# Designing a minibinder against a Haliotis thioredoxin-like protein

Our target is a thioredoxin-like protein from Haliotis: MQMLTTKAGFDQALASSAGLVVVFFTADWSGPCRMMKPEAELMATKYSNVAFFMVNVDENSDTAEKCKIEGLPTFKFYKNGTEVDSLVGASGAGFEDKITHNQ

We start from this 77-residue minibinder: MKEKEMIAIIKLIIGNLKLIKKDLEKQGSKFLARNFKQAIQEFKAYETSVTEEQFKEILEGADILLEIYEKFLKENQ

In silico complex, binder last:
């Protein structure tokens, strides 16, 4: 799962993806984010036609601010460059439900 | 370590993070200050009950936050 390190890289990832895009907003100091990372990796393998990316909010703060990230972990769901859904919190079942609903 | 001792250490960590957040605000780093606020909110969930595993995670998270602050200080000399 690719880490997006700049706002330009984030914008390009959304623009270049044809289907559902999922962005996992994370921080290294957050236990819940560390818990959700393997679940997000599993979903990236299971839903191979969904594009998965990560943003570290401490290393890419411009992107986190633009996306108005107010809690962690946050998953943002995009189609055609537009946010279609969002999930805040460490819920594996909730995360997969959002993926399937927005495919 | 006893749960009460772990909670006391967590409260000290939170106090130190709050001081760092105020310094970041004073220095105009609104993005880092917001991230420290989020970390403080996460760690406050453990002020009433904590496992040894959660405590270890909090210590590791606090170390990472201090490294982030140290990097900010170096870059803003």
């Amino acid at each position: 799962m690719q880490m997006l390190t700049t706002k330009a890289g984030f914008d390009q990832a959304l623009a270049s993806s044809a289907g559902l895009v999922v962005v996992f907003f994370t921080a290294d100091w957050s236990g819940p984010c560390r818990m959700m990372k393997p679940e997000a990796e599993l979903m990236a393998t299971k839903y191979s036609n969904v594009a998965f990316f990560m943003v570290n909010v401490d290393e890419n703060s411009d992107t986190a601010e633009k996306c108005k990230i107010e809690g962690l972990p946050t998953f943002k769901f995009y189609k055609n460059g537009t946010e279609v859904d969002s999930l805040v919190g460490a819920s594996g079942a909730g995360f997969e439900d959002k993926i399937t609903h927005n495919q | 370590m006893k749960e009460k001792e772990m909670i006391a250490i967590i409260k000290l960590i939170i106090g130190n993070l709050k001081l760092i957040k105020k310094d970041l605000e004073k220095q105009g780093s609104k993005f880092l200050a917001r991230n420290f606020k989020q970390a403080i909110q996460e760690f406050k969930a453990y002020e009433t009950s904590v496992t040894e595993e959660q405590f270890k995670e909090i210590l590791e998270g606090a170390d990472i936050l201090l490294e982030i602050y140290e990097k900010f200080l170096k870059e803003n000399q």

The site includes the target's Asp28, Trp29 and Ser30 loop, the helix after it with Gly31, Pro32 and Arg34, and a second region spanning Val57 to Leu72. The binder faces it with helices 2 and 3. All the structures and outcomes we discuss come from computation, and none has been measured. Every substitution is in the binder, made on the running best.

## 1. E42H/G61Y/L65Y

The binder's Glu42, on helix 2, hydrogen-bonds to the target's Ser30 and Gly31 backbone and rests against Pro32. On helix 3, Gly61 grazes target Trp29 and Leu65 leans on it. This variant scores far below the start, with no reliable placement. Lost hydrogen bonds or crowding by two tyrosines could be responsible.

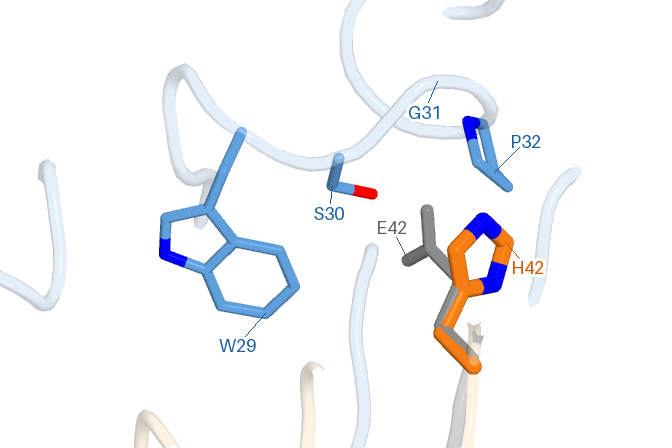
E42H laid onto the earlier pose near target Ser30 and Gly31, with the old side chain gray, the new one orange and target residues blue. The close-ups each come from a single predicted structure, whose polar contacts are dashed; the text follows the consensus of the predictions, so the two can differ.

## 2. Q38E/E42D/I68F

Besides Glu42, we change Gln38 on helix 2, which hydrogen-bonds to the target's Ile69 backbone, and Ile68 on helix 3, which touches target Asp58. The variant underperforms badly in silico, and its position is uncertain. Aspartate keeps the charge at 42 but may be too short, though any of the three could be the cause.

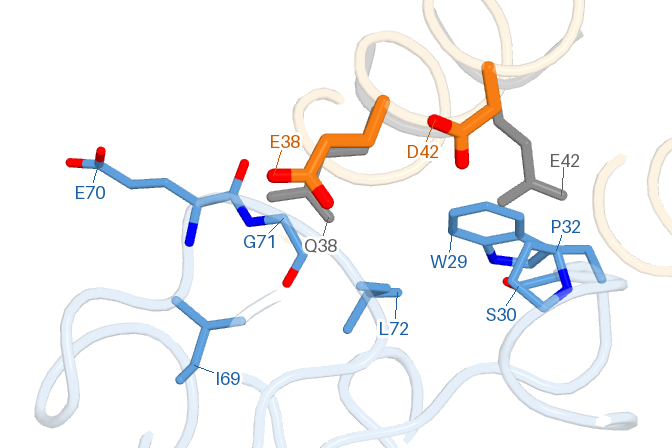
E42D and Q38E laid onto the earlier pose, with target Ser30, Pro32 and Ile69.

## 3. E42A

Now Glu42 changes alone, giving up the carboxylate that meets target Ser30 and Gly31. The modelled interface deteriorates sharply, leaving no dependable pose. We can infer that those hydrogen bonds help anchor the binder.

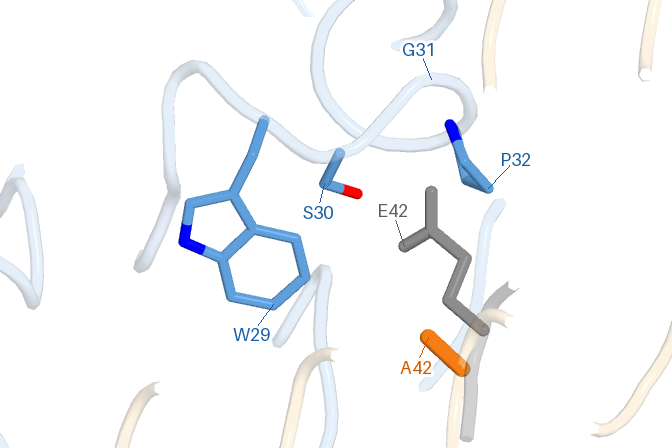
E42A beside target Ser30, Gly31 and Pro32.

## 4. A39E

The binder's Ala39, on helix 2, sits against target Trp29. Glutamate here is expected to hurt greatly, and the binder cannot be placed with confidence. A longer, charged side chain probably fits poorly so close to the indole ring.

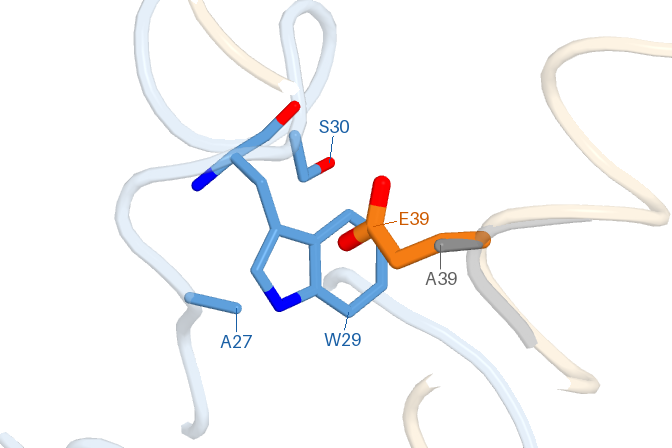
A39E laid onto the earlier pose, near target Trp29.

## 5. Q38G

Here we remove the side chain that bonds to the target's Ile69 backbone. The result is far inferior by the score. Gly38 only brushes target Trp29, and binder Arg34 loses contact with target Glu65. The missing hydrogen bond likely matters, and glycine may also loosen the helix.

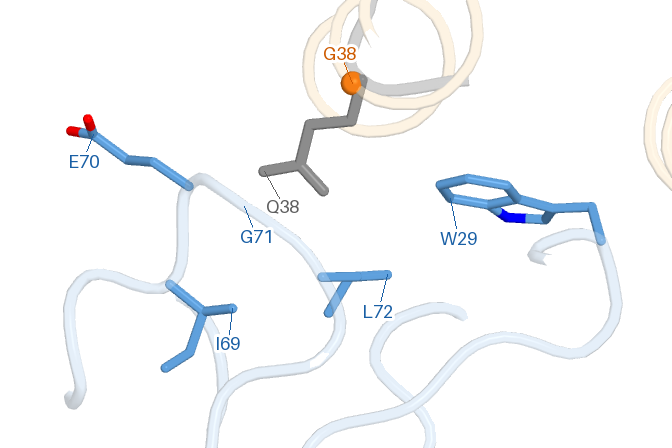
Q38G with target Trp29 and Ile69 through Leu72.

## 6. N35D/A39K/E60Y

On helix 2, Asn35 hydrogen-bonds to the target's Asp58 and Val57 backbone, and Ala39 meets target Trp29. Glu60, on helix 3, skims target Arg34. This combination scores well below the start and yields no trustworthy pose. Aspartate might repel target Asp58, or lysine might crowd the tryptophan.

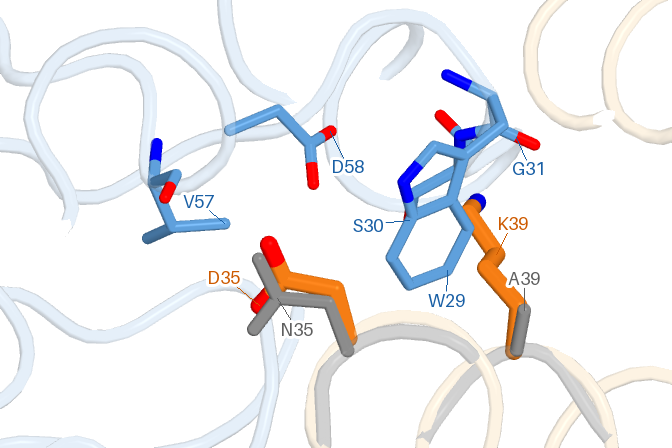
N35D and A39K laid onto the earlier pose, near target Trp29, Val57 and Asp58.

## 7. E57F

The binder's Glu57, on helix 3, holds target Arg34 through a salt bridge and a backbone hydrogen bond. With phenylalanine, the modelled interface improves greatly, and this becomes the running best.

The ring lies against the target's Trp29, Ser30, Gly31 and Arg34. Covering that surface plausibly gains more than an exposed salt bridge provides, since water competes for charged groups. Helix 2 adjusts too. Its Phe31 trades target Ser61 for Ala64, its Arg34 trades target Glu65 for Glu70, and its Asn35 leaves the target's Val57 backbone and touches Trp29.

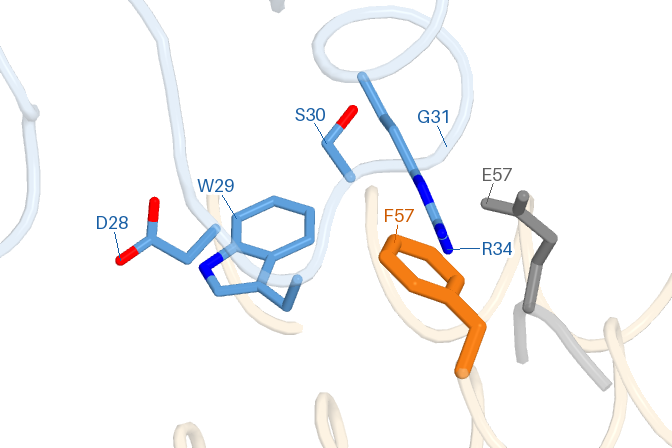
E57F with target Trp29, Ser30, Gly31 and Arg34.

## 8. Q38K/E42N/F57Y

With Phe57 carried forward, Gln38 touches target Trp29 and Leu72 and hydrogen-bonds to the latter's backbone. We replace it along with Glu42 and Phe57, both at the target's Ser30 and Gly31. The variant underperforms the running best by a wide margin, without a settled pose. Two hydrogen-bonding residues change, so we cannot single out tyrosine's hydroxyl.

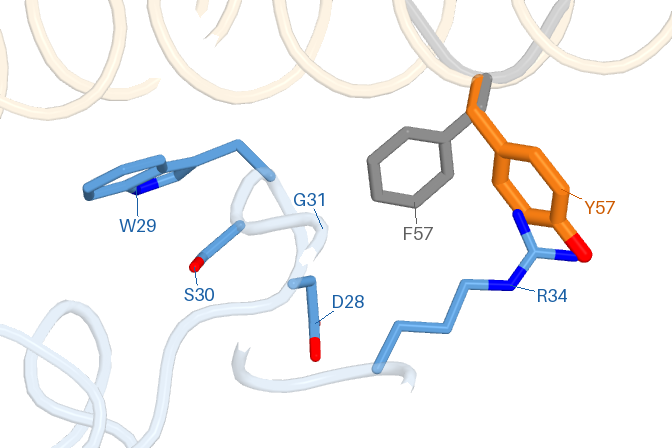
F57Y laid onto the earlier pose, near target Trp29, Gly31 and Arg34.

## 9. Q38M/A39F/F57M

All three original residues touch target Trp29, and Gln38 also bonds to the target's Leu72 backbone. Their replacements score far below the running best.

Met38 contacts the target's Trp29 and Glu70 through Leu72, but without that bond. Phe39 still meets the tryptophan, while Met57 reaches only target Gly31 and Met35. Binder Glu42 also loses its bond to target Gly31. Added hydrophobic contact apparently cannot make up for these losses.

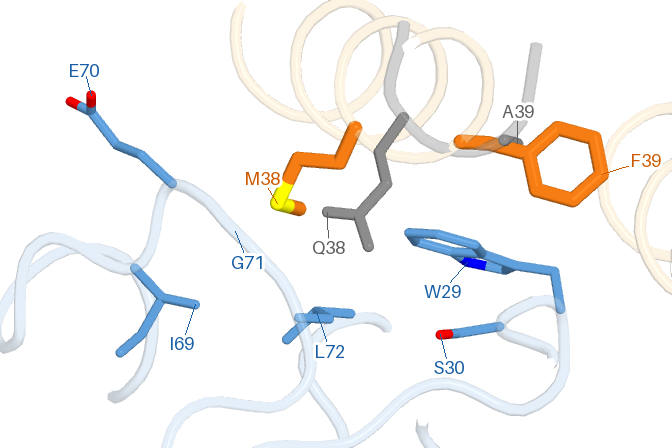
Q38M and A39F with target Trp29 and Ile69 through Leu72.

## 10. E42M/E53P/F57E

We again change Glu42 and Phe57 at the target's Ser30 and Gly31, together with Glu53 on helix 3, which grazes target Arg34. The modelled interface deteriorates severely.

Met42 touches the target's Trp29, Ser30 and Pro32 without hydrogen bonding. Pro53 has no lasting contact, and Glu57 only skims target Gly31 and Arg34. Losing both the carboxylate and the ring is a likely cause, and proline may disturb the helix.

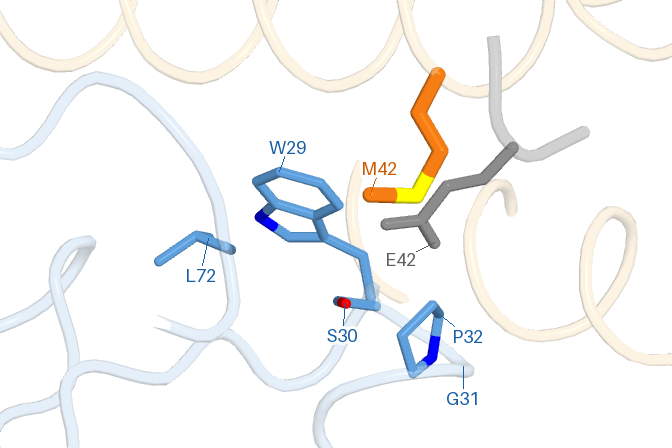
E42M beside target Trp29, Ser30 and Pro32.

## 11. A39R/F57V/G61N

The binder's Ala39, Phe57 and Gly61 all border target Trp29, the glycine only lightly. This set is expected to hurt substantially, and no credible pose emerges. Valine may cover too little surface, while arginine and asparagine may need more room than they have.

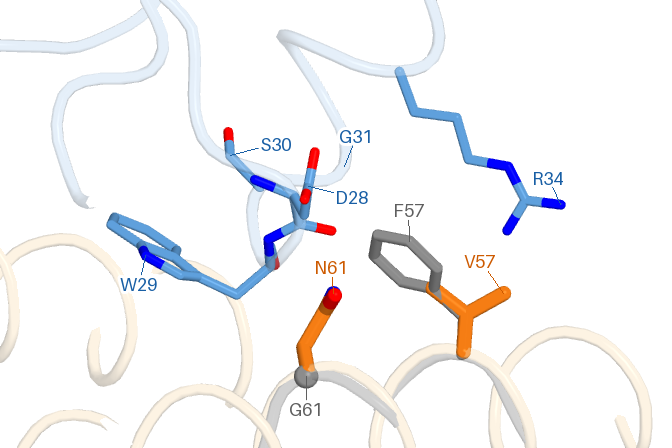
F57V and G61N laid onto the earlier pose, near target Trp29 and Arg34.

## 12. E53D

We shorten the binder's Glu53, which has only a glancing contact with target Arg34. The variant scores about level with the running best, which we keep. Asp53 makes no steady contact, suggesting that the original one contributes little here.

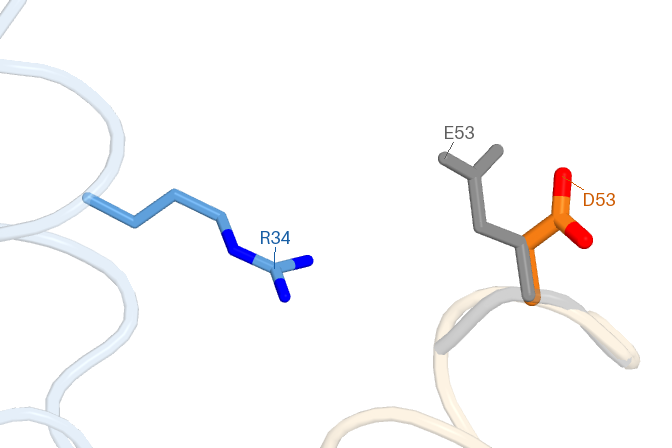
E53D with target Arg34.

## 13. Q38V

Gln38, which touches target Trp29 and bonds to the Leu72 backbone, now changes alone. Valine is inferior by the score. It contacts the target's Trp29 and Glu70 through Leu72, but its side chain cannot hydrogen-bond, which probably explains the drop. Binder Asn35 gains bonds to target Val57 and Asp58, while binder Phe31 and Arg34 lose target Ala64 and Glu70, respectively.

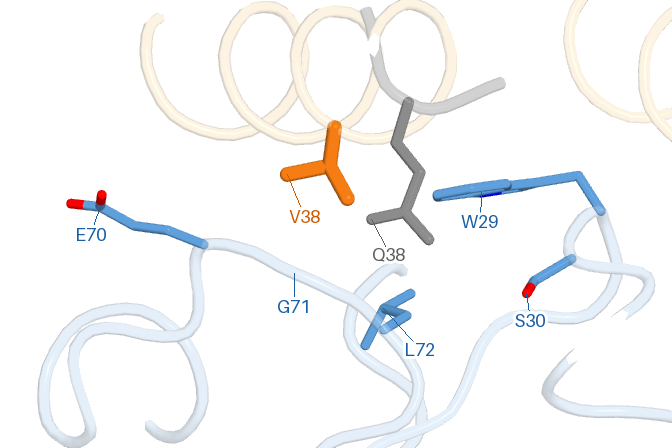
Q38V with target Trp29 and Glu70 through Leu72.

## 14. E42K/F43Y/I68V

Glu42 bonds to target Ser30 and Gly31, its helix neighbour Phe43 brushes target Trp29, and Ile68 touches target Asp58. In silico, this variant heavily underperforms, with its placement unresolved. Lysine cannot accept hydrogen bonds as glutamate does, making it a plausible but unisolated cause.

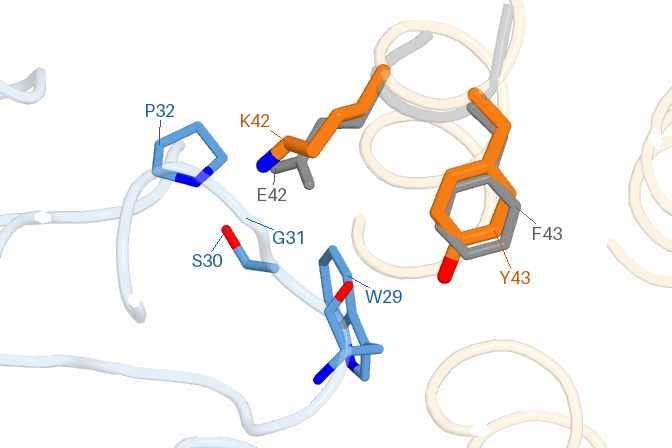
E42K and F43Y laid onto the earlier pose, near target Trp29 and Ser30.

## 15. R34E/E42Q/E53M

The binder's Arg34 rests against target Glu70, Glu42 bonds to target Ser30 and Gly31, and Glu53 skims the target's own Arg34. The score falls far below the running best, and the pose is unreliable. Glu34 could repel target Glu70, and neutral glutamine may be a poor substitute at 42.

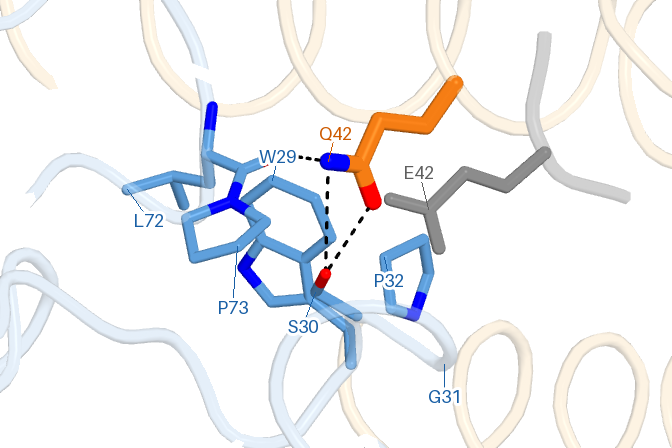
E42Q near target Ser30, Gly31 and Pro32.

## 16. L24I/R34K/E60K

Neither Leu24 on helix 1 nor Glu60 on helix 3 steadily touches the target, while binder Arg34 lies against target Glu70. This variant outperforms the running best in silico and takes its place.

Lys34 keeps that contact and adds a salt bridge to target Glu70. Binder Glu53 gains one with target Arg34, although binder Asn35 leaves target Trp29. Ile24 and Lys60 make no steady contact. The two bridges are a reasonable explanation, but we cannot credit any one substitution.

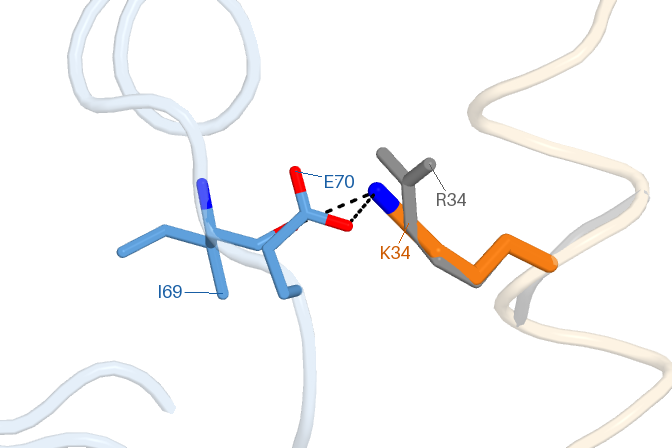
R34K with target Ile69 and Glu70.

## What this target wants

The best design overall carries L24I/R34K/E57F/E60K, has a confidently predicted interface and scores far above the start: MKEKEMIAIIKLIIGNLKLIKKDIEKQGSKFLAKNFKQAIQEFKAYETSVTEEQFKFILKGADILLEIYEKFLKENQ

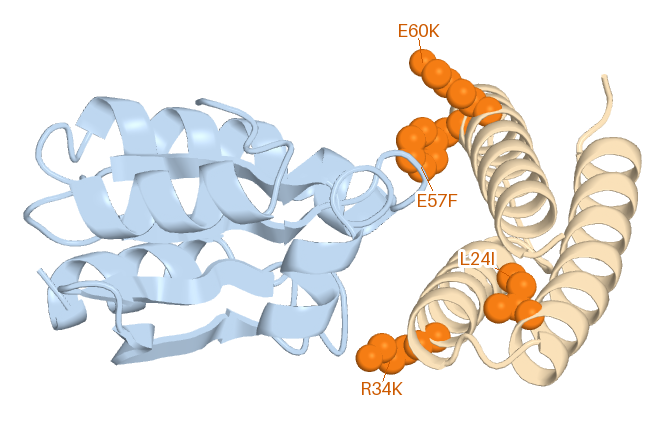
The whole final complex, with the target pale blue, the binder pale orange and side chains that differ from the start as orange spheres.

The predictions favor a binder built around the target's Trp29 loop. They favor phenylalanine at binder position 57 to cover Trp29 through Gly31, glutamate at 42 to hydrogen-bond with Ser30 and Gly31, glutamine at 38 to reach the Leu72 backbone, and a small alanine at 39 against the tryptophan.

Around that core, binder Phe31 contacts target Ala64, Glu65 and Ile69, while binder Ile64, Leu65 and Ile68 meet target Asp28, Trp29 and Asp58, respectively. Complementary charges also appear useful, with binder Lys34 facing target Glu70 and binder Glu53 facing target Arg34, though that evidence comes from a combined variant.

The predictions argue against trading away the hydrogen bonds at 38 or 42, placing long or charged side chains at 39, or giving up the phenyl ring at 57.